# A nanobody against a phospholipid transport system transporter-binding protein

A protein surface that mixes hydrocarbon with charge poses a double problem: a partner must cover the nonpolar patches without stranding polar groups away from water. The phospholipid transport system transporter-binding protein of Gammaproteobacteria presents such a site, with helices and loops that set aromatic and aliphatic side chains among arginines and carboxylates.

The target sequence is: MTSSSTELHKMGDTLALAGELTFLSVPRLWRDNKRLFRDAASPATGISVDLAKVVRADSAGLALMLEWRRQANHRNITLRFQNIPEQMLSLANLAEVDFLFDDHAVKNLT

The starting binder, a nanobody (VHH), is: QWQLVESGGGLVQAGGSLRLSCTASGFTISDYLMGWYRQTAGNEREWVAFIFFEDLTIYADSVKGRFTISRDNAKNTVYLQMNSLKPEDTAVYYCAAAPNYPSINGPRKVYWGQGTPVTVSS

A model of the two together, with the target as the first chain:
Amino acid sequence: MTSSSTELHKMGDTLALAGELTFLSVPRLWRDNKRLFRDAASPATGISVDLAKVVRADSAGLALMLEWRRQANHRNITLRFQNIPEQMLSLANLAEVDFLFDDHAVKNLT
Amino acid sequence: QWQLVESGGGLVQAGGSLRLSCTASGFTISDYLMGWYRQTAGNEREWVAFIFFEDLTIYADSVKGRFTISRDNAKNTVYLQMNSLKPEDTAVYYCAAAPNYPSINGPRKVYWGQGTPVTVSS
């Protein structure tokens, strides 16, 4: 058991995250889920990432969420974020990337 | 005091390459999410790339496949290798450091460099 932990639970078309999305937890989560969106079938309604049980987040968590959005979009899977932690929203605003949490943000990137 | 200094900008023909550098002082870049942004006259600043650890790199779609972000922790420096440059890549390029938990000795807000101008002529 690691001293800093994140749990990922797949519940239908929802990916529920719990615990920490931080410098200490994200590297393992990244390595363990590089193939998360590689399955052949795309859900018609997309996939929701539910962050309600994330208790701590920093810029590492922000970077992982942006990368998962990008990976899903390359496979024509709409990735939606629910219950984004205030810490993550504040960092996205400060880094001027808050538009990337829009459901259509990939289409607006230049 | 904390400082980010960009260098390596200049004038280049379309199809050419440039390598930008961003050297940090006052803090250790390996403890932070580092990034590159760019800004054209009259527009809002645009995100280009992030690097977190040496194996998580993220790019805006407009630069993916052409730009590579990297870092050298021994030199406390982040790089942006820009290949196959296009006139629309013309901008002032900024380096940024975003806070990470549990950073106790570094920036608690996004810290911006002064920028290095890049002009790509057709």
């Amino acid at each position: 058991m690691t001293s800093s932990s994140t749990e990922l639970h797949k519940m239908g078309d929802t990916l529920a995250l719990a615990g920490e999305l931080t410098f200490l937890s994200v590297p393992r989560l990244w390595r363990d889920n590089k193939r998360l969106f590689r399955d052949a079938a795309s859900p018609a309604t997309g996939i929701s990432v539910d962050l309600a049980k994330v208790v701590r987040a920093d810029s590492a968590g922000l970077a992982l969420m942006l990368e998962w959005r990008r990976q899903a979009n390359h496979r024509n899977i709409t990735l939606r974020f629910q219950n984004i932690p205030e810490q993550m929203l504040s960092l996205a605003n400060l880094a001027e990337v808050d538009f990337l949490f829009d459901d259509h943000a990939v289409k607006n990137l230049t | 005091q904390w400082q980010l200094v960009e260098s390596g900008g200049g004038l280049v023909q379309a199809g050419g390459s440039l390598r930008l550098s961003c050297t940090a002082s006052g803090f250790t870049i390996s403890d932070y999410l580092m990034g590159w942004y760019r800004q054209t006259a009259g527009n809002e600043r645009e995100w280009v790339a992030f690097i977190f650890f040496e194996d998580l790199t993220i790019y805006a779609d407009s630069v993916k496949g052409r730009f590579t972000i990297s870092r050298d922790n021994a030199k406390n420096t982040v790089y942006l290798q820009m290949n196959s440059l296009k006139p629309e890549d013309t901008a002032v390029y900024y380096c940024a450091a975003a806070p990470n938990y549990p950073s106790i000795n570094g920036p608690r807000k996004v810290y911006w460099g002064q920028g290095t101008p890049v002009t790509v002529s057709s």

All structures and binding outcomes here come from prediction, and none from experiment. Residues are numbered sequentially along each chain, without an antibody numbering scheme. Every swap is in the binder, and each mutant is made from and compared with the working design, the best so far.

## The surface around target Ser59

The first mutant is Leu33Thr/Ile58Phe. In CDR1, Leu33 rests on target Ser59 and Ala63, while Ile58 in CDR2 meets target Ala63 and Glu67. The pair is predicted to impair binding. No reliable pose emerges, and the effects of shrinking one side chain and enlarging the other cannot be separated.

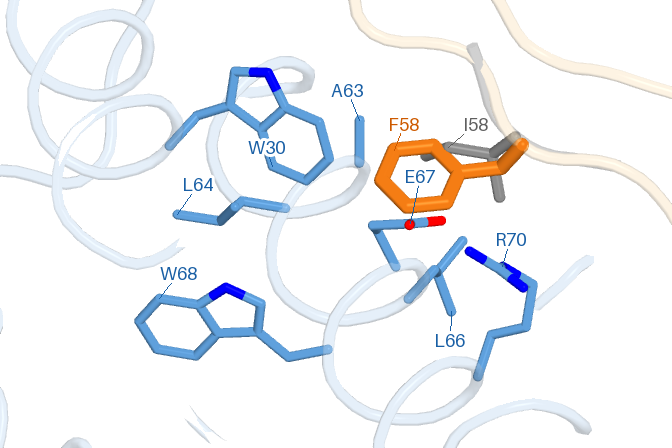
Ile58Phe is overlaid on the earlier pose near target Ala63 and Glu67, with the old side chain gray, the new one orange and target residues blue. In every panel, a dashed line is a polar contact in that particular model; a bond that most other predictions lack is treated as absent in the text.

Asn100Pro replaces a CDR3 residue that touches target Phe23 and hydrogen-bonds to target Ser59. The mutant scores below the working design. Its placement is uncertain, but proline lacks the asparagine amide, which may matter while this position supplies a hydrogen bond.

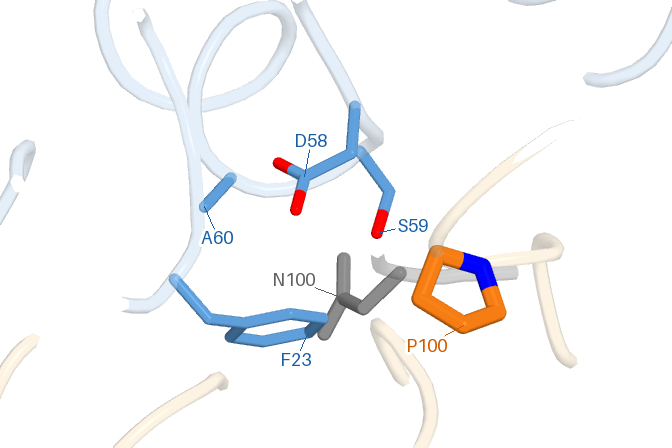
Asn100Pro is shown beside target Phe23 and Ser59.

Next door, Pro99Tyr alters a residue that lies against target Leu91 and bonds through its backbone to target Ser59. This swap is expected to hurt. No dependable complex is modelled; plausibly, the proline ring holds the loop in a shape suited to that bond.

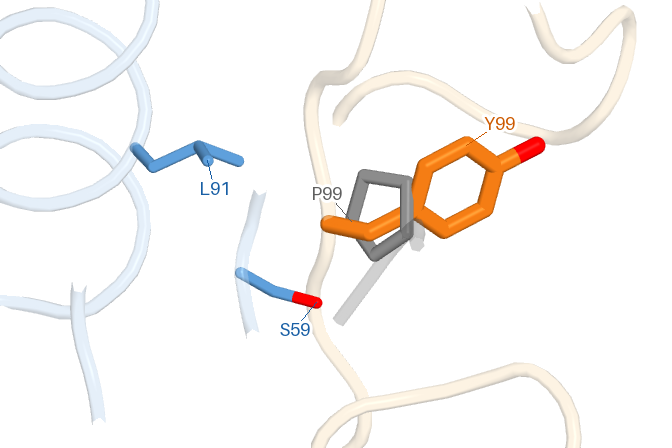
Pro99Tyr appears with target Ser59 and Leu91.

## CDR2 and the stretch from target Phe23 to Lys34

Phe52Leu exchanges a CDR2 ring that contacts target Phe23, Val26 and Ala60 for a branched aliphatic group. It is predicted to improve binding greatly, and the mutant becomes the working design. Leu52 keeps target Phe23 and Ala60, while binder Pro99 gains a hydrogen bond between its backbone and that of target Ser59. The smaller side chain may let the neighbouring loop settle closer.

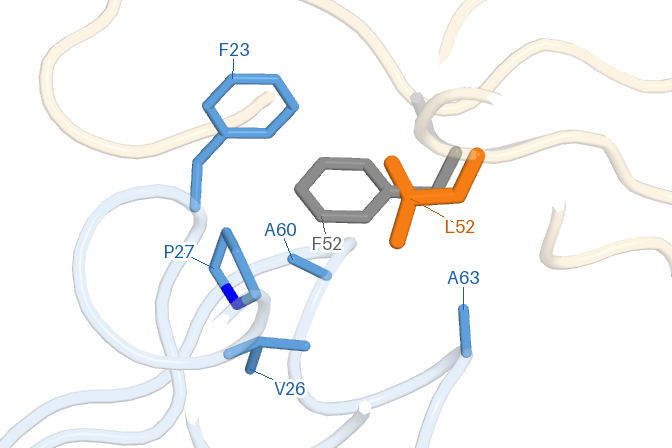
Phe52Leu is drawn among target Phe23, Val26 and Ala60.

Phe53Asp puts a carboxylate in place of a ring that now lies on target Phe23, Val26 and Pro27. The mutant scores above the working design and replaces it. Asp53 forms a salt bridge with target Arg31, as does binder Asp55, which also gains a backbone hydrogen bond to target Lys34. Binder Leu52 now reaches target Trp30. Pairing acids with this basic edge apparently outweighs the lost aromatic contact.

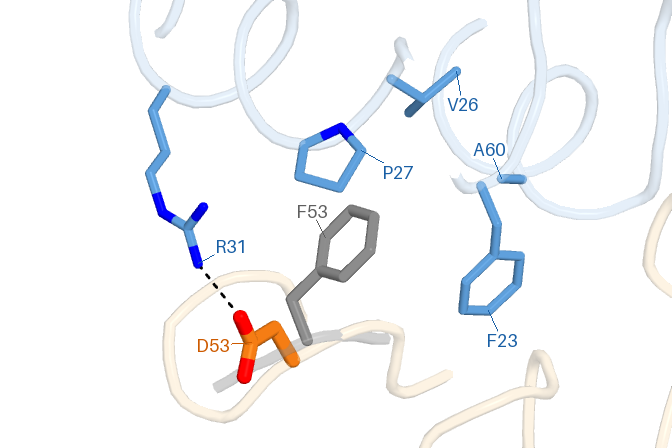
Phe53Asp is shown with target Phe23, Pro27 and Arg31.

## CDR3 and the nonpolar centre

Lys109Thr changes a CDR3 residue with no persistent target contact. Predicted binding is essentially unchanged, and the swap is not kept. Thr109 only grazes target Leu94, consistent with a peripheral position.

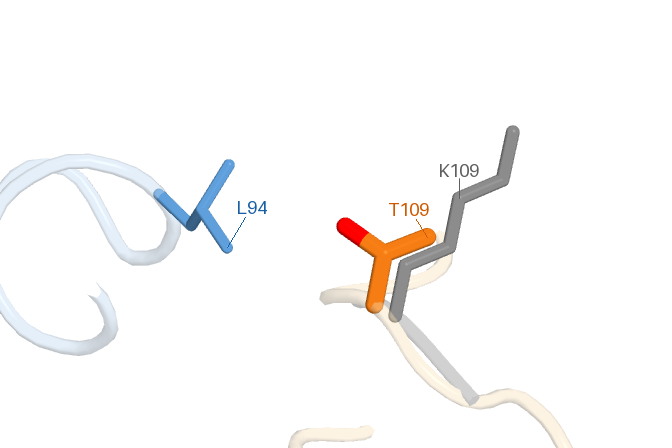
Lys109Thr appears near target Leu94.

Phe50Glu/Tyr101Asp turns two aromatic residues into acids. Phe50 in CDR2 covers target Leu66 and Val97, and Tyr101 in CDR3 lies along target Arg56 and Asp58, hydrogen-bonding to both. The combination is expected to hurt badly, and it yields no trustworthy pose. Burying a charge against hydrocarbon could be responsible, as could repulsion from target Asp58.

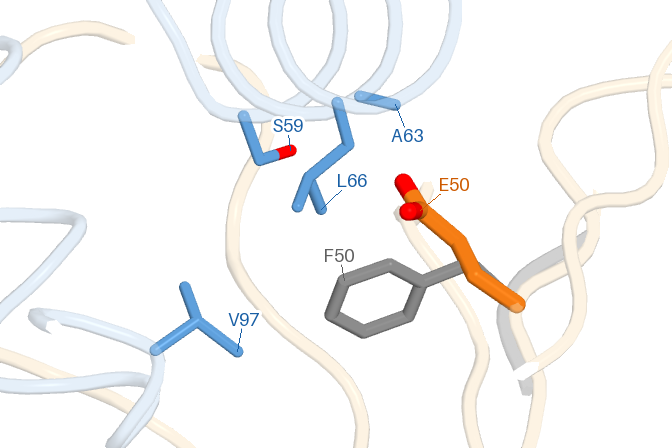
Phe50Glu is overlaid on the earlier pose beside target Leu66 and Val97.

Phe50Ile/Asn100Val replaces the same ring over target Leu66 and Val97, along with the asparagine touching target Phe23. This mutant scores far below the working design and cannot be placed with confidence. Isoleucine may fill the space poorly, or the branched valine may strain CDR3, but neither swap is tested alone.

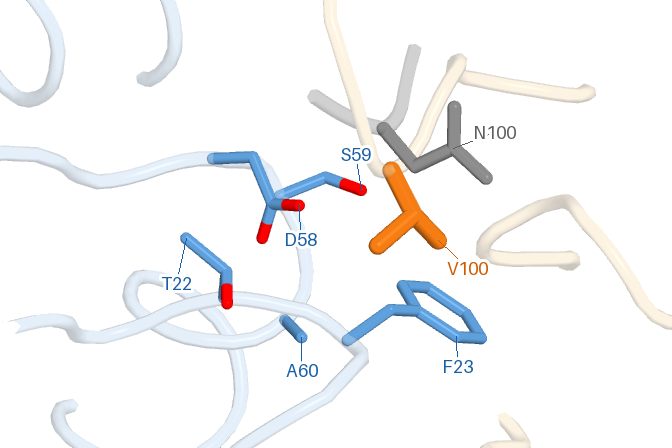
Asn100Val is overlaid on the earlier pose near target Phe23 and Ser59.

Pro99Thr revisits the proline that touches target Leu91 and makes backbone hydrogen bonds with target Ser59. It is predicted to impair binding severely. The pose is unresolved, but since both small threonine and large tyrosine do poorly, loss of proline's backbone constraint is a likelier cause than size.

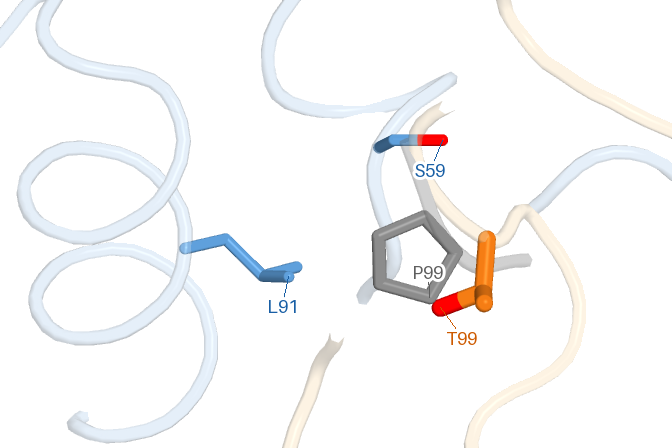
Pro99Thr is overlaid on the earlier pose with target Ser59 and Leu91.

## The aromatic patch and the interface margins

Leu52Tyr introduces a phenol where leucine sits among target Phe23, Trp30 and Ala60. The mutant scores far lower than the working design. No clear binding geometry results, though the outcome fits the earlier preference for leucine over an aromatic ring.

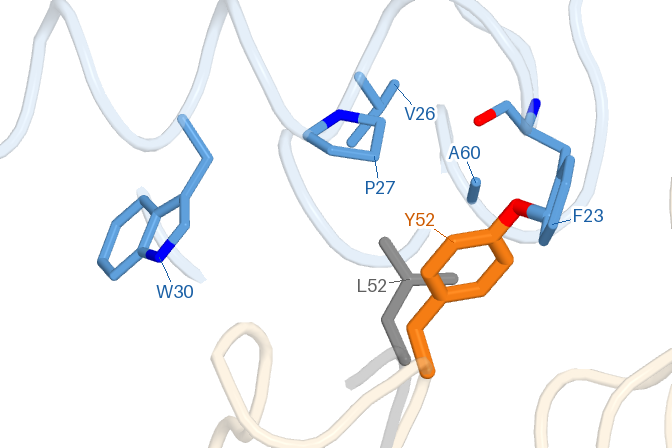
Leu52Tyr is drawn among target Phe23, Trp30 and Ala60.

In CDR1, Asp31Ala trims a residue that only brushes target Phe23. The swap is expected to hurt considerably. Ala31 makes the same faint contact, so local packing does not explain the result. Elsewhere, binder Leu56 and Ile58 gain contacts, but binder Arg45 loses its salt bridge to target Glu96, Leu52 leaves target Trp30, and Asp55 loses its backbone bond to target Lys34. The aspartate may support the binding geometry indirectly.

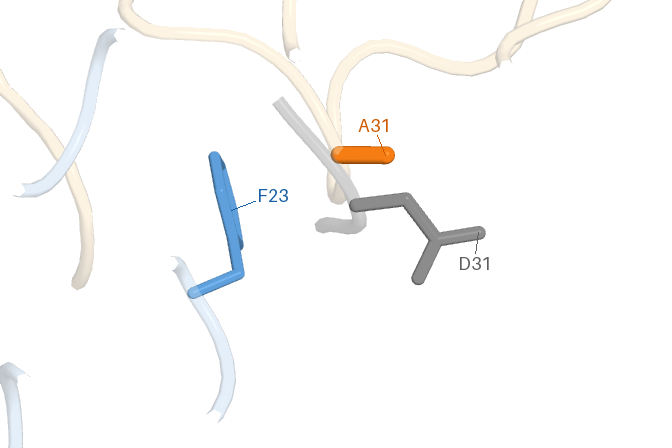
Asp31Ala is shown beside target Phe23.

Leu52Val shortens the side chain that meets target Phe23, Trp30 and Ala60. This is predicted to impair binding. Val52 retains target Phe23 and Ala60 but misses Trp30. Despite gains elsewhere, including a backbone bond from binder Asp55 to target Trp30, both Asp53 and Asp55 lose their salt bridges to target Arg31. Valine seems too short to seat CDR2 as leucine does.

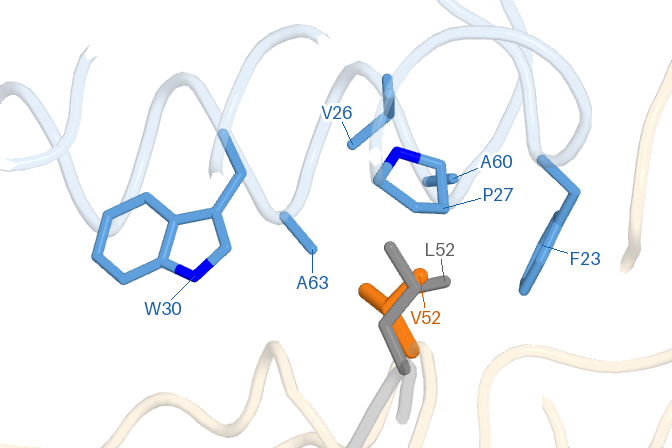
Leu52Val appears with target Phe23, Trp30 and Ala60.

Leu56Met/Pro99Lys alters a CDR2 leucine lying on target Pro27, Trp30 and Arg31, together with the proline at target Ser59 and Leu91. The mutant scores below the working design. Met56 keeps target Pro27 and Trp30 but not Arg31, while Lys99 merely skims target Phe23 and Ser59, without the proline's hydrogen bonds. The other swaps at position 99 make lysine a suspect, although methionine may contribute.

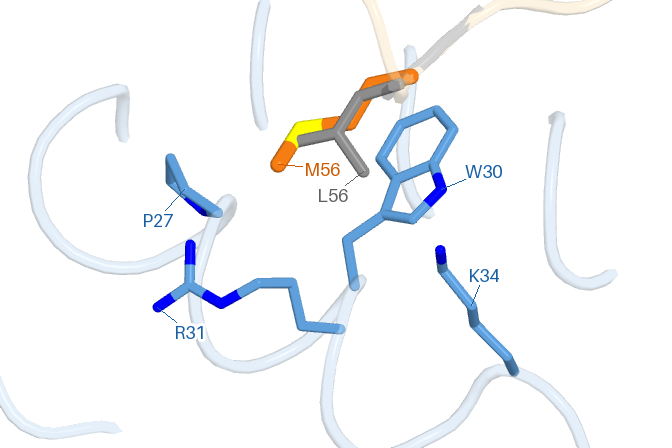
Leu56Met is drawn against target Pro27, Trp30 and Arg31.

Asp55Leu/Val110Trp spans the interface: Asp55 in CDR2 pairs with target Arg31 and Lys34, and Val110 in CDR3 rests on target Leu94 and Ala95. Together the swaps are expected to hurt greatly. Leu55 makes only glancing contacts, Trp110 touches the same partners as valine, and binder Leu52 and Leu56 lose some of their earlier packing. Lost charge pairing is a plausible cause, but so is the added bulk.

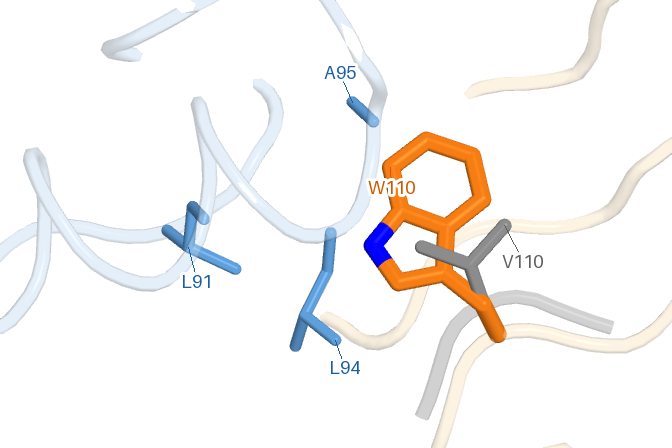
Val110Trp is shown with target Leu91, Leu94 and Ala95.

## The binder loops around target Phe23 and Ser59

Asn100Pro/Lys109Thr combines two swaps seen separately. Asn100 touches target Phe23, and Lys109 has no lasting partner. The pair is predicted to improve binding, and both swaps enter the working design. Pro100 stays against target Phe23, Thr109 grazes target Leu94, and binder Tyr101 loses its hydrogen bond to target Arg56, so the contacts do not account for the gain.

Unlike in the starting design, the asparagine being replaced here makes no hydrogen bond to target Ser59, so proline might now stiffen the loop at little cost. Proline is not tested alone in this background, however, and threonine may share the credit.

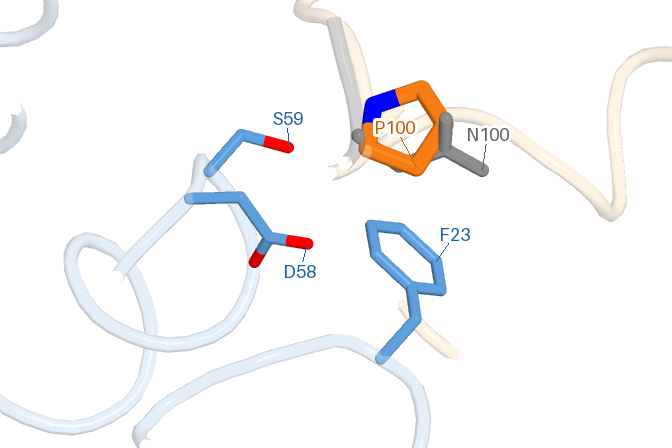
Asn100Pro appears beside target Phe23, Asp58 and Ser59.

Pro100Trp places an indole where proline now meets target Phe23. The mutant scores far below the working design. With no credible pose to inspect, crowding and a loosened loop are both possible explanations.

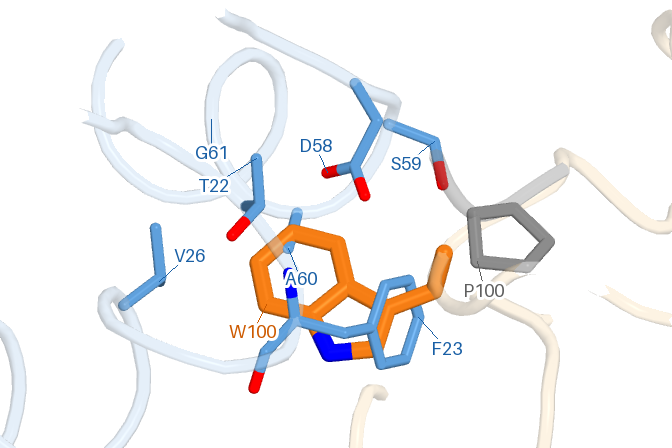
Pro100Trp is overlaid on the earlier pose near target Phe23, Asp58 and Ser59.

Leu33Lys brings a positive charge to the CDR1 position over target Ser59 and Ala63. It is expected to hurt severely, and the binder finds no well-defined placement. An ammonium group here would probably have to shed water without adequate compensation.

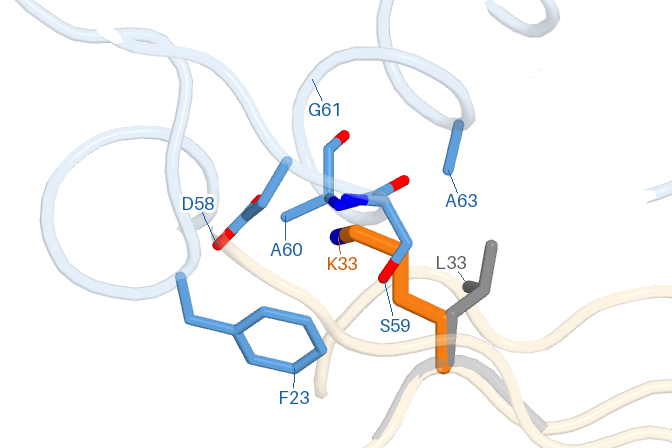
Leu33Lys is overlaid on the earlier pose by target Ser59 and Ala63.

Leu52Tyr is made in the current background, where leucine still contacts target Phe23, Trp30 and Ala60. Again it is predicted to impair binding sharply. This time a pose is available: Tyr52 keeps those partners and adds target Val26, Pro27 and Ala63. However, binder Asp55 loses its salt bridge to target Arg31 and its backbone bond to target Lys34, and binder Ile58 leaves target Arg70. The ring appears to gain its own contacts at the expense of its neighbours.

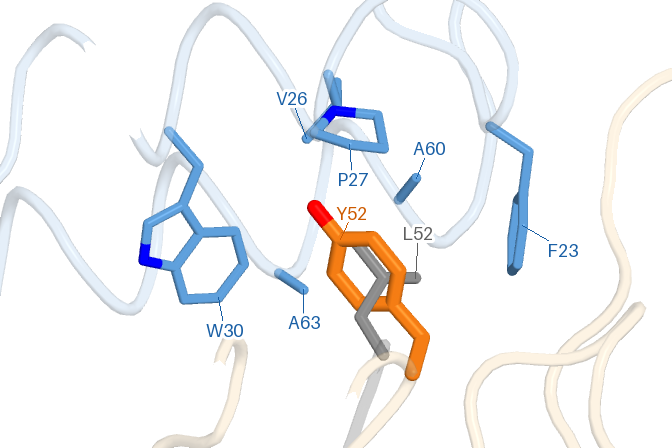
Leu52Tyr is shown with target Phe23, Val26, Pro27, Trp30, Ala60 and Ala63.

## The whole interface

The best design carries Phe52Leu/Phe53Asp/Asn100Pro/Lys109Thr. It scores far above the start, and its interface is modelled with confidence.

Its sequence is: QWQLVESGGGLVQAGGSLRLSCTASGFTISDYLMGWYRQTAGNEREWVAFILDEDLTIYADSVKGRFTISRDNAKNTVYLQMNSLKPEDTAVYYCAAAPPYPSINGPRTVYWGQGTPVTVSS

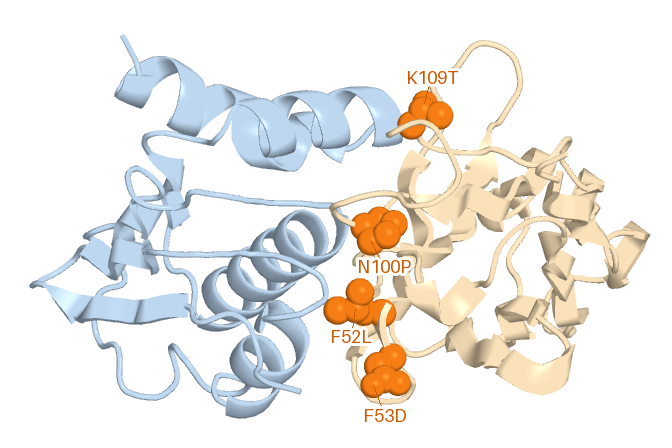
The final complex is shown with the target pale blue, the binder pale orange and the side chains that differ from the start as orange spheres.

The predictions favor a closely fitted nonpolar centre with complementary charges at its edge. Binder position 52 does best with leucine against target Phe23, Trp30 and Ala60, and acids at 53 and 55 suit target Arg31. In CDR3, Pro99 presents the backbone to target Ser59, while proline at 100 is favored only in the later background, alongside Thr109.

The favored design also retains nonpolar Leu33, Phe50, Leu56, Ile58 and Val110, plus Tyr101, although most of these are varied only in pairs. Its framework residues Tyr37, Arg45, Trp47 and Trp112 meet the target stretch from Ala95 to Phe99 and are never varied.

The predictions argue against an aromatic or shorter side chain at binder position 52, lysine at 33, tryptophan at 100 and replacement of Pro99. They also favor keeping binder Asp31, even though it scarcely meets the target.